# Side-chain replacements in a minibinder for Cardinium RelA

The target is the bifunctional (p)ppGpp synthase/hydrolase RelA from Cardinium, possibly a single domain of it.

Target sequence: MCYQYRDIRVVQVKLADRLHNMRTLSARKPADQQRIAKETLTFYIPWGKSHKAPPQWLAEMQRICEGIIVKQL

Starting minibinder: SSPEEREIEELIKIYEGGVAFLEEEGVGDQYDLDLVKMVIELIDNLLERARRLGDERLIRKLEALKRRAEELRRKIEEKIRARQ

Folding the sequences together gives this model.
Amino acid sequence: MCYQYRDIRVVQVKLADRLHNMRTLSARKPADQQRIAKETLTFYIPWGKSHKAPPQWLAEMQRICEGIIVKQL
Amino acid sequence: SSPEEREIEELIKIYEGGVAFLEEEGVGDQYDLDLVKMVIELIDNLLERARRLGDERLIRKLEALKRRAEELRRKIEEKIRARQ
């Protein structure tokens, strides 16, 4: 089977889709916002870093996640 | 270990983190299903790499993680069907 996730374009498409979902997250229930932010921090950001995703995308994801997590403190 | 083996080990930690997150925090929605399906594909990618290297330790780790992820996918799919 071919390694589709070795193609940087596939990684970028998946991360761009995730970032778009993060930008529109305010329409979801607060508990869903918290869970999705934790999922992004736990998986998508480290995965994007390991595949050299655009740093500005990772930084925006991080900022959105931190804003959501801080609200619960 | 080689640089490639070290890279595979680091990716295993990330993928295991995703599986553990879904086991502990998941609610069985479409977001959870999308993630677990992606992680299974990523594990298969690493299996092919580990097999080319002949690294039996990494192969066994990846096979165990894949079984864990596939069971999780089945549970998520059941929850989605139950809501429909």
């Amino acid at each position: 089977m071919c390694y589709q996730y070795r193609d940087i374009r596939v990684v970028q498409v998946k991360l761009a889709d995730r970032l778009h979902n993060m930008r529109t997250l305010s329409a979801r229930k607060p508990a869903d916002q918290q869970r999705i932010a934790k999922e992004t921090l736990t998986f998508y950001i480290p995965w994007g870093k390991s595949h050299k995703a655009p740093p500005q995308w990772l930084a925006e994801m991080q900022r959105i996640c931190e804003g959501i997590i801080v609200k619960q403190l | 270990s080689s640089p490639e083996e070290r890279e595979i080990e680091e990716l295993i930690k990330i993928y295991e983190g995703g599986v553990a997150f879904l086991e502990e925090e998941g609610v069985g929605d479409q977001y959870d299903l999308d993630l677990v399906k992606m992680v299974i594909e990523l594990i298969d990618n690493l299996l092919e790499r580990a097999r080319r290297l002949g690294d039996e330790r990494l192969i066994r780790k990846l096979e165990a993680l894949k079984r864990r992820a596939e069971e999780l996918r089945r549970k998520i799919e059941e929850k989605i069907r139950a809501r429909q």

All structures and effects described here are computed predictions, and none has been checked by experiment.

## Round 1: Leu11→Lys and Leu22→Ser

Both leucines lie in the binder's first helix, where Leu11 grazes target Ser50 and His51, and Leu22 grazes target Glu39. Replacing them together is predicted to destabilize the complex, so the start remains the working design.

Lys11 keeps the faint contacts, while Ser22 has no steady partner. Binder Glu48 gains a salt bridge to target Arg6, but binder Tyr15 and Tyr31 lose their contacts with target Phe43 and Arg28, respectively. Either replacement could be responsible.

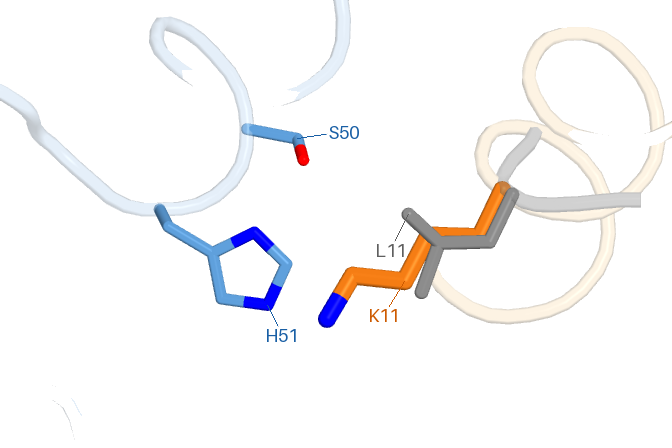
Leu11→Lys near target Ser50 and His51, with the old side chain in gray, the new one in orange and target residues in blue. Throughout, dashed lines are the polar contacts of just the one model drawn; the discussion ignores those that don't recur across predictions.

## Round 2: Glu48→Thr

Glu48, in the binder's second helix, has no steady contact with the target. Predicted stability is essentially unchanged, and the replacement is not kept.

Thr48 finds no partner either. Binder Arg49 no longer sits close to the like-charged target Arg6, but this brings no evident benefit.

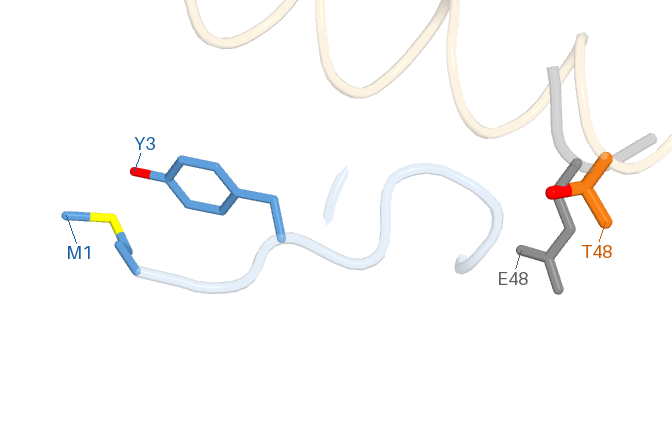
Glu48→Thr with target Met1 and Tyr3.

## Round 3: Asp32→Lys

In the second helix, Asp32 forms a salt bridge with target Arg35 while lying near the like-charged target Glu39. The lysine variant is expected to be a much weaker binder and is dropped.

It cannot be placed on the target with confidence. Although lysine might complement Glu39, reversing the charge probably turns the attraction to Arg35 into repulsion.

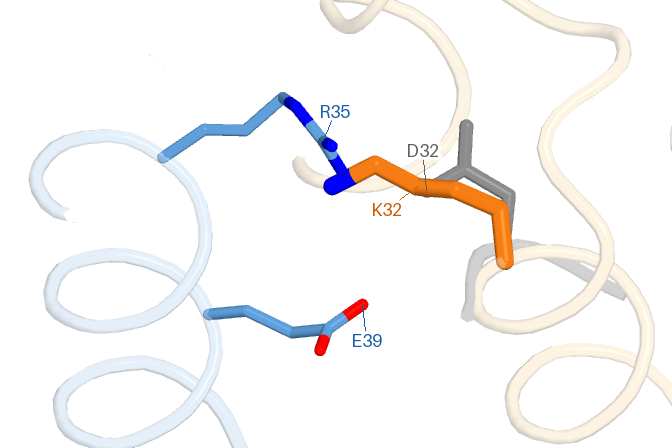
Asp32→Lys laid onto the earlier design's pose, with target Arg35 and Glu39.

## Round 4: Arg49→Gln

Arg49, in the second helix, rests against target Arg6 despite their shared positive charge. Glutamine here is predicted to destabilize the complex, and arginine stays.

Gln49 makes no steady contact, and binder Arg52 also loses its proximity to Arg6. The lost packing may outweigh any relief from repulsion.

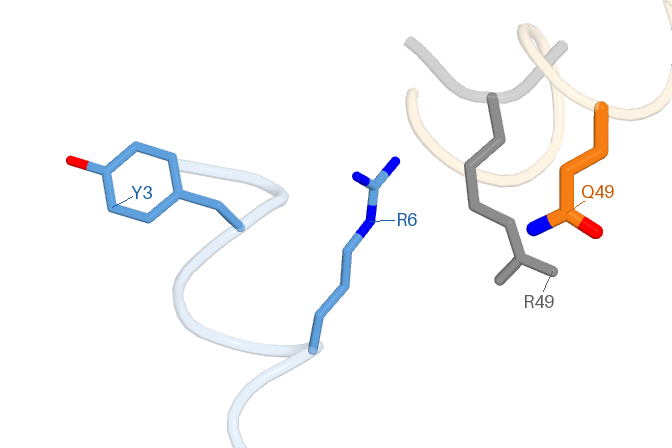
Arg49→Gln with target Tyr3 and Arg6.

## Round 5: Leu11→Phe

This replacement puts an aromatic ring where Leu11 brushes target Ser50 and His51. A large destabilization is predicted, and the variant is set aside.

No reliable binding arrangement emerges. The rigid ring may fit poorly here, though leucine's light contacts hardly explain so large an effect.

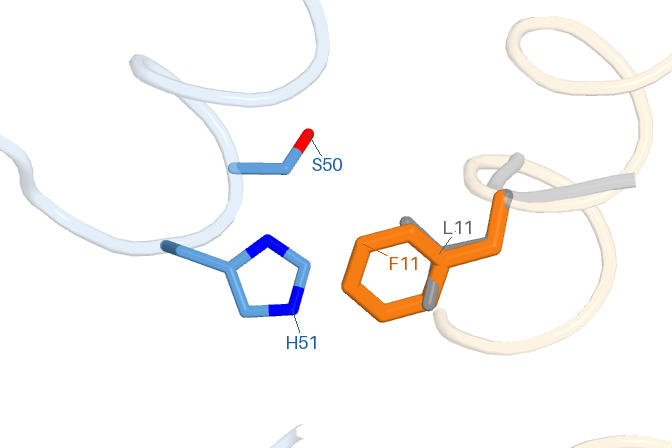
Leu11→Phe with target Ser50 and His51.

## Round 6: Glu25→Asn and Val27→Pro

Glu25, in the first helix, lightly touches target Arg35 and Lys38, and Val27, in the following loop, leans on Arg35. The pair is expected to give a far weaker binder and is rejected.

The variant's position on the target is uncertain. Asparagine removes a negative charge near basic residues, and proline restricts the loop's backbone, so either could be at fault.

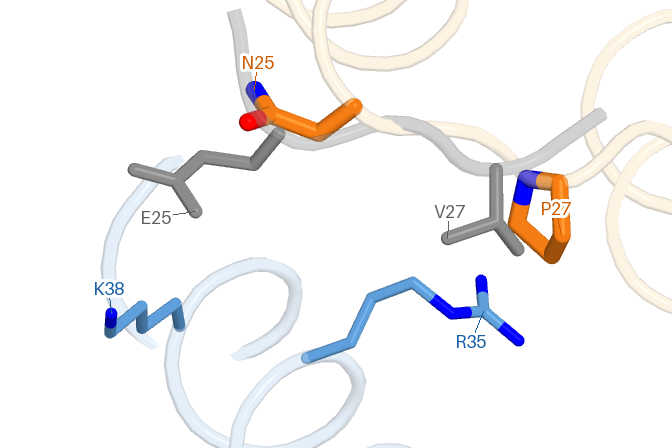
Val27→Pro and Glu25→Asn with target Arg35 and Lys38.

## Round 7: Leu22→Lys and Asn45→Phe

Leu22 only skims target Glu39, while Asn45, in the second helix, skims target Tyr3, Gln4 and Tyr5. Together the replacements are predicted to destabilize the complex severely, and neither is retained.

There is no dependable structure of this complex to inspect, and the faint original contacts do not explain the loss.

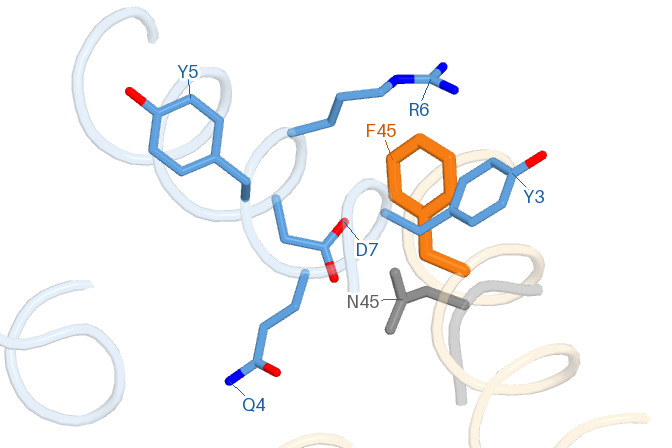
Asn45→Phe with target residues Tyr3 through Asp7.

## Round 8: Leu42→Val

From the second helix, Leu42 nestles against the aromatic target residues Tyr5, Phe43 and Trp47. With valine, the design is expected to be a much weaker binder, so leucine remains.

The variant has no well-defined placement. Valine is shorter and less favorable in helices, so it may fail to reach the target or may unsettle the helix.

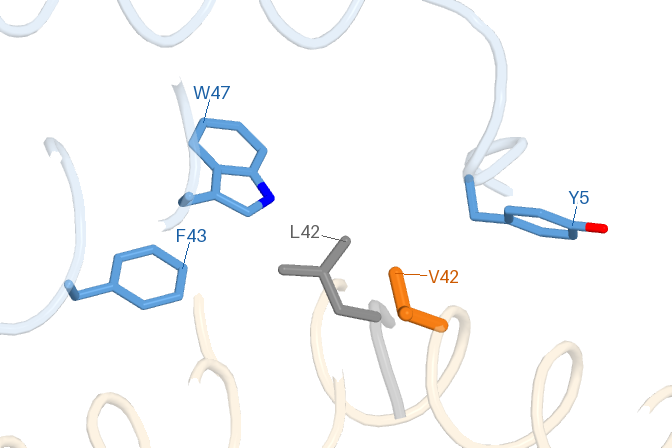
Leu42→Val with target Tyr5, Phe43 and Trp47.

## Round 9: Tyr15→Asp and Asp55→Asn

Tyr15, in the first helix, lies against target Phe43, whereas Asp55 sits in a loop with no steady target contact. The combination is predicted to stabilize the complex and becomes the working design.

Asp15 only grazes Phe43, and Asn55 remains unengaged. Binder Glu7 gains a salt bridge to target Arg6, and binder Arg52 is no longer near that positive charge, although binder Asp32 loses its bridge to target Arg35. Better charge matching around Arg6 may explain the gain, which cannot be assigned to either replacement alone.

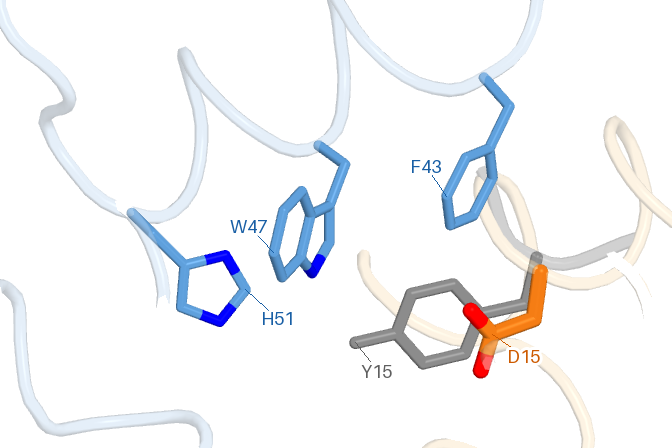
Tyr15→Asp with target Phe43, Trp47 and His51.

## Round 10: Ile14→Val and Leu35→Tyr

Ile14, in the first helix, fits against target Phe43, Pro46 and Trp47. Leu35, in the second, meets target Glu39, Phe43 and Tyr44. This pair is predicted to be strongly destabilizing and is not carried forward.

No trustworthy arrangement is found. Valine could leave a gap, or tyrosine could crowd the same hydrophobic patch.

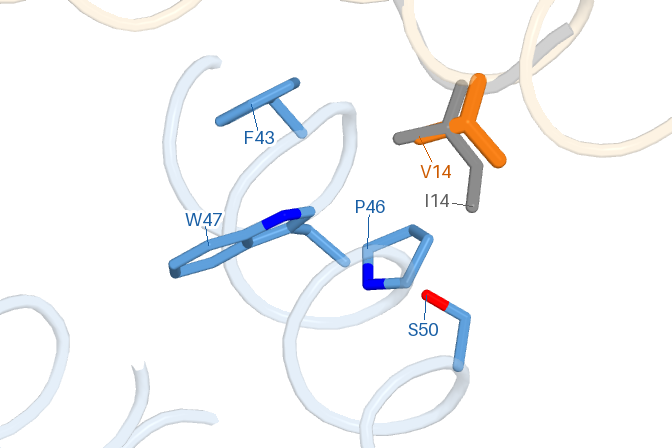
Ile14→Val laid onto the earlier design's pose, with target Phe43, Pro46, Trp47 and Ser50.

## Round 11: Glu7→Ile and Arg49→Lys

Binder Glu7, in the first helix, now forms a salt bridge with target Arg6, and binder Arg49 lies close to that same arginine. A far weaker binder is expected from these replacements, and both are discarded.

The variant cannot be positioned reliably. Isoleucine removes the attraction to Arg6 while lysine preserves the repulsion, a plausible cause, though their effects are not separated.

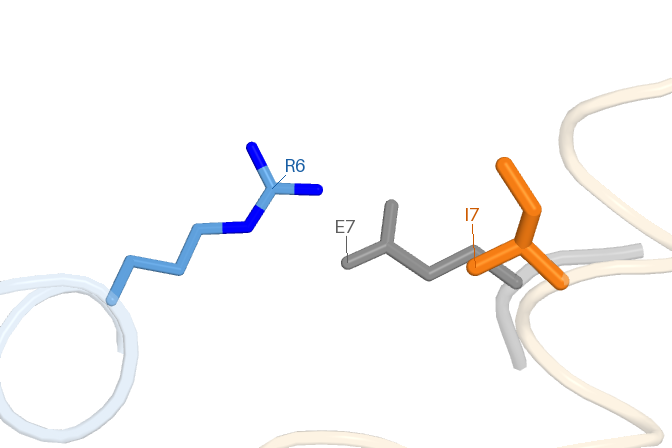
Glu7→Ile laid onto the earlier design's pose, with target Arg6.

## Round 12: Leu22→Lys

Here lysine alone replaces Leu22, which still brushes target Glu39. The complex is predicted to be greatly destabilized, and the working design stands.

Its geometry is uncertain. Lysine may be repelled by nearby target Arg35, or leucine may help support the binder's own fold.

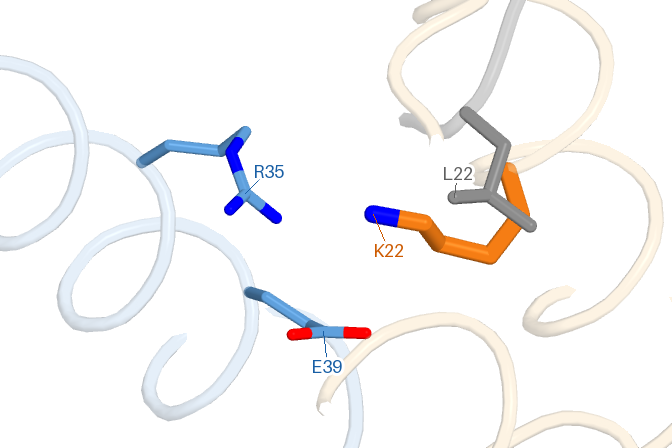
Leu22→Lys with target Arg35 and Glu39.

## Round 13: Ile14→Lys and Leu42→Ala

Binder Ile14 and Leu42 both contact target Phe43 and Trp47, with Ile14 also reaching Pro46 and Leu42 reaching Tyr5. The variant is expected to be a much weaker binder and is abandoned.

No convincing placement results. Lysine brings charge onto a hydrophobic surface and alanine removes most of a contacting side chain; either could account for the loss.

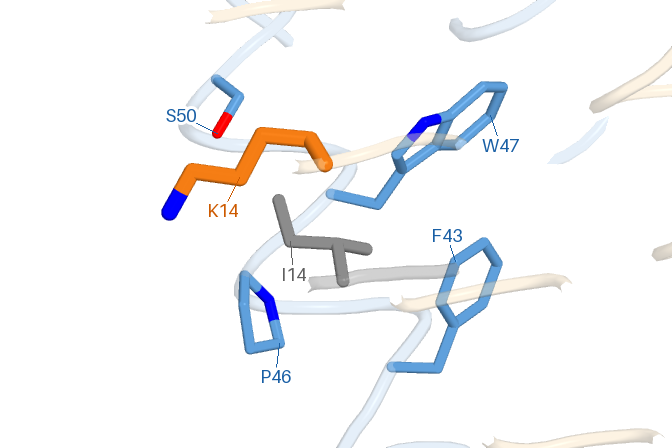
Ile14→Lys with target Phe43, Pro46, Trp47 and Ser50.

## Round 14: Leu42→Glu

An acidic side chain replaces Leu42 where it meets target Tyr5, Phe43 and Trp47. This is predicted to stabilize the complex, and Glu42 joins Asp15 and Asn55 in the working design.

Glu42 hydrogen-bonds to target Trp47 and His51. Binder Leu11 now settles against His51, while binder Glu7 loses its bridge to target Arg6. Tryptophan and histidine rings carry nitrogens that can donate hydrogen bonds, and glutamate probably succeeds by having both the reach and the oxygens to accept them. Valine and alanine have neither.

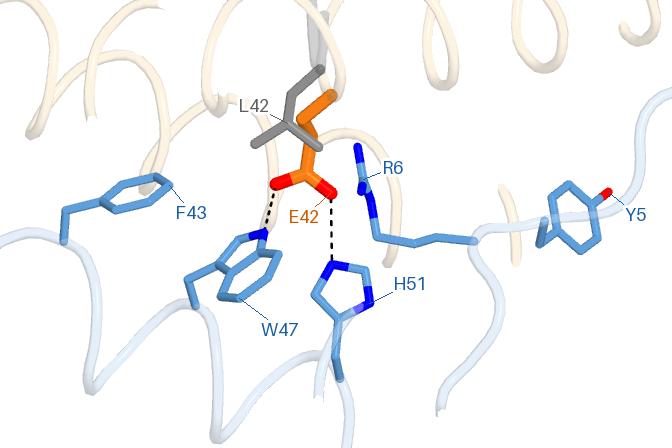
Leu42→Glu with target Tyr5, Arg6, Phe43, Trp47 and His51.

## Round 15: Tyr31→Glu

Tyr31, in the second helix, now rests on target Asn21 and Ile36. Glutamate leaves predicted stability about the same and is not adopted.

Glu31 forms a salt bridge with target Arg28. However, binder Asp29 loses its bridge to target Arg35, and binder Leu35 and Met38 lose contact with target Tyr44. The gain and losses appear to cancel.

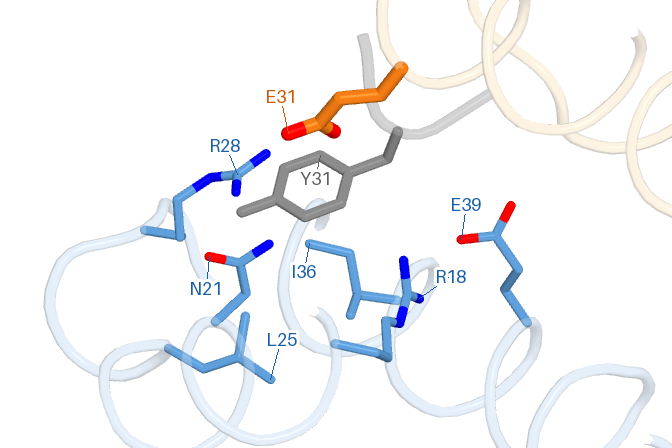
Tyr31→Glu with target Arg18, Asn21, Leu25, Arg28, Ile36 and Glu39.

## Round 16: Leu22→Lys with Glu42 present

Leu22 still makes only glancing contact with target Glu39 in the updated working design. With lysine, a weaker binder is expected, so leucine is retained.

Lys22 forms a salt bridge with Glu39 but also approaches the positive target Arg35. Binder Asp29 loses its bridge to Arg35, and binder Leu11 and Tyr31 lose their packing on target His51 and Ile36, respectively. The new attraction probably cannot offset that repulsion and lost packing.

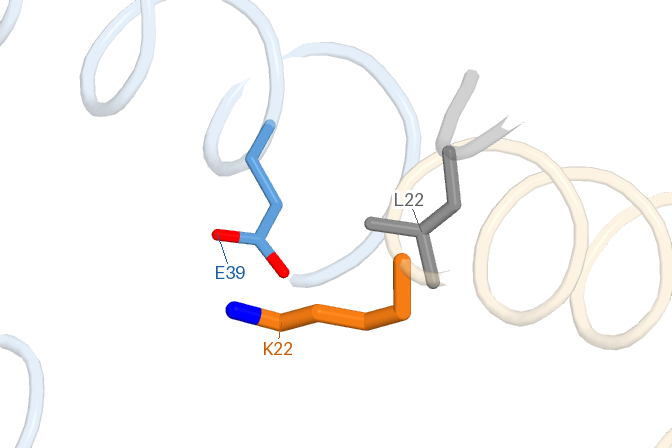
Leu22→Lys with target Glu39.

## Round 17: Ile14→Trp

Tryptophan replaces Ile14 at its contact with target Phe43, Pro46 and Trp47. The prediction is a major destabilization, and isoleucine stays.

The binder cannot be confidently located on the target. Tryptophan is probably too bulky, which suggests that this site needs a matching shape as well as hydrophobicity.

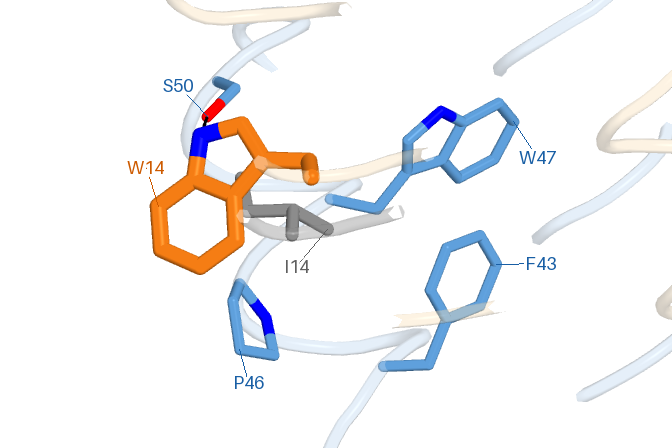
Ile14→Trp with target Phe43, Pro46, Trp47 and Ser50.

## Round 18: Arg49→Tyr

Binder Arg49 has no steady target contact in the current working design. The tyrosine variant is expected to bind about as well, and it is not kept.

Tyr49 lies against target Met1 and hydrogen-bonds to its backbone. Chain ends are often mobile, which may explain why these contacts add little.

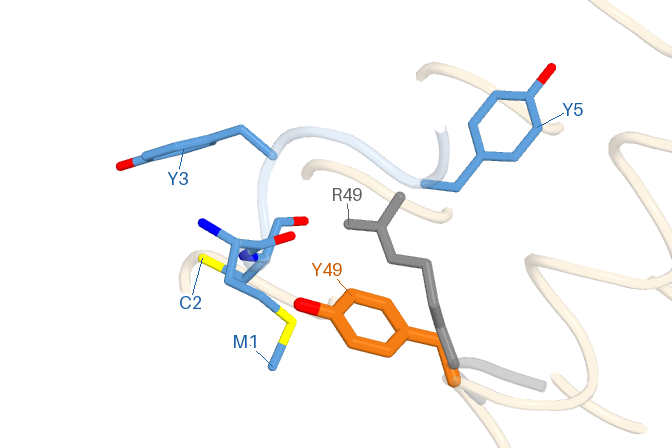
Arg49→Tyr with target Met1, Cys2, Tyr3 and Tyr5.

## The resulting design

The best design overall comes from round 14 and carries Tyr15→Asp, Leu42→Glu and Asp55→Asn. It is expected to be a much stronger binder than the start, and its interface is predicted with confidence.

Final minibinder: SSPEEREIEELIKIDEGGVAFLEEEGVGDQYDLDLVKMVIEEIDNLLERARRLGNERLIRKLEALKRRAEELRRKIEEKIRARQ

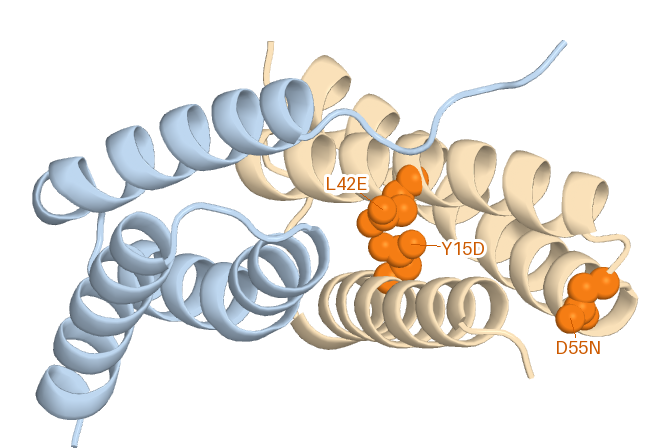
The whole final complex, with the target in pale blue, the binder in pale orange and side chains that differ from the start as orange spheres.

## What this target wants from a binder

The predictions favor medium-sized hydrophobic side chains at binder Ile14, Leu35, Met38 and Val39, which together cover target Phe43, Tyr44, Pro46 and Trp47. Beside that patch, they favor glutamate at binder position 42 to hydrogen-bond with target Trp47 and His51, and leucine at position 11 against His51.

Around target Arg35 and Lys38, the favored design combines packing with negative charge. Binder Phe21 and Val27 supply the packing, Glu25 pairs with Lys38, and Asp29 and Asp32 pair with Arg35, the Asp32 bridge being present again in this design. Binder position 31 accepts either tyrosine or glutamate. Asp15 and Asn55 are supported only as a pair.

The predictions argue against lysine at binder positions 22 and 32, large aromatic rings at 11 and 14, and valine at 42. They also show that a new salt bridge or hydrogen bond need not improve predicted binding, especially when existing contacts are lost in exchange.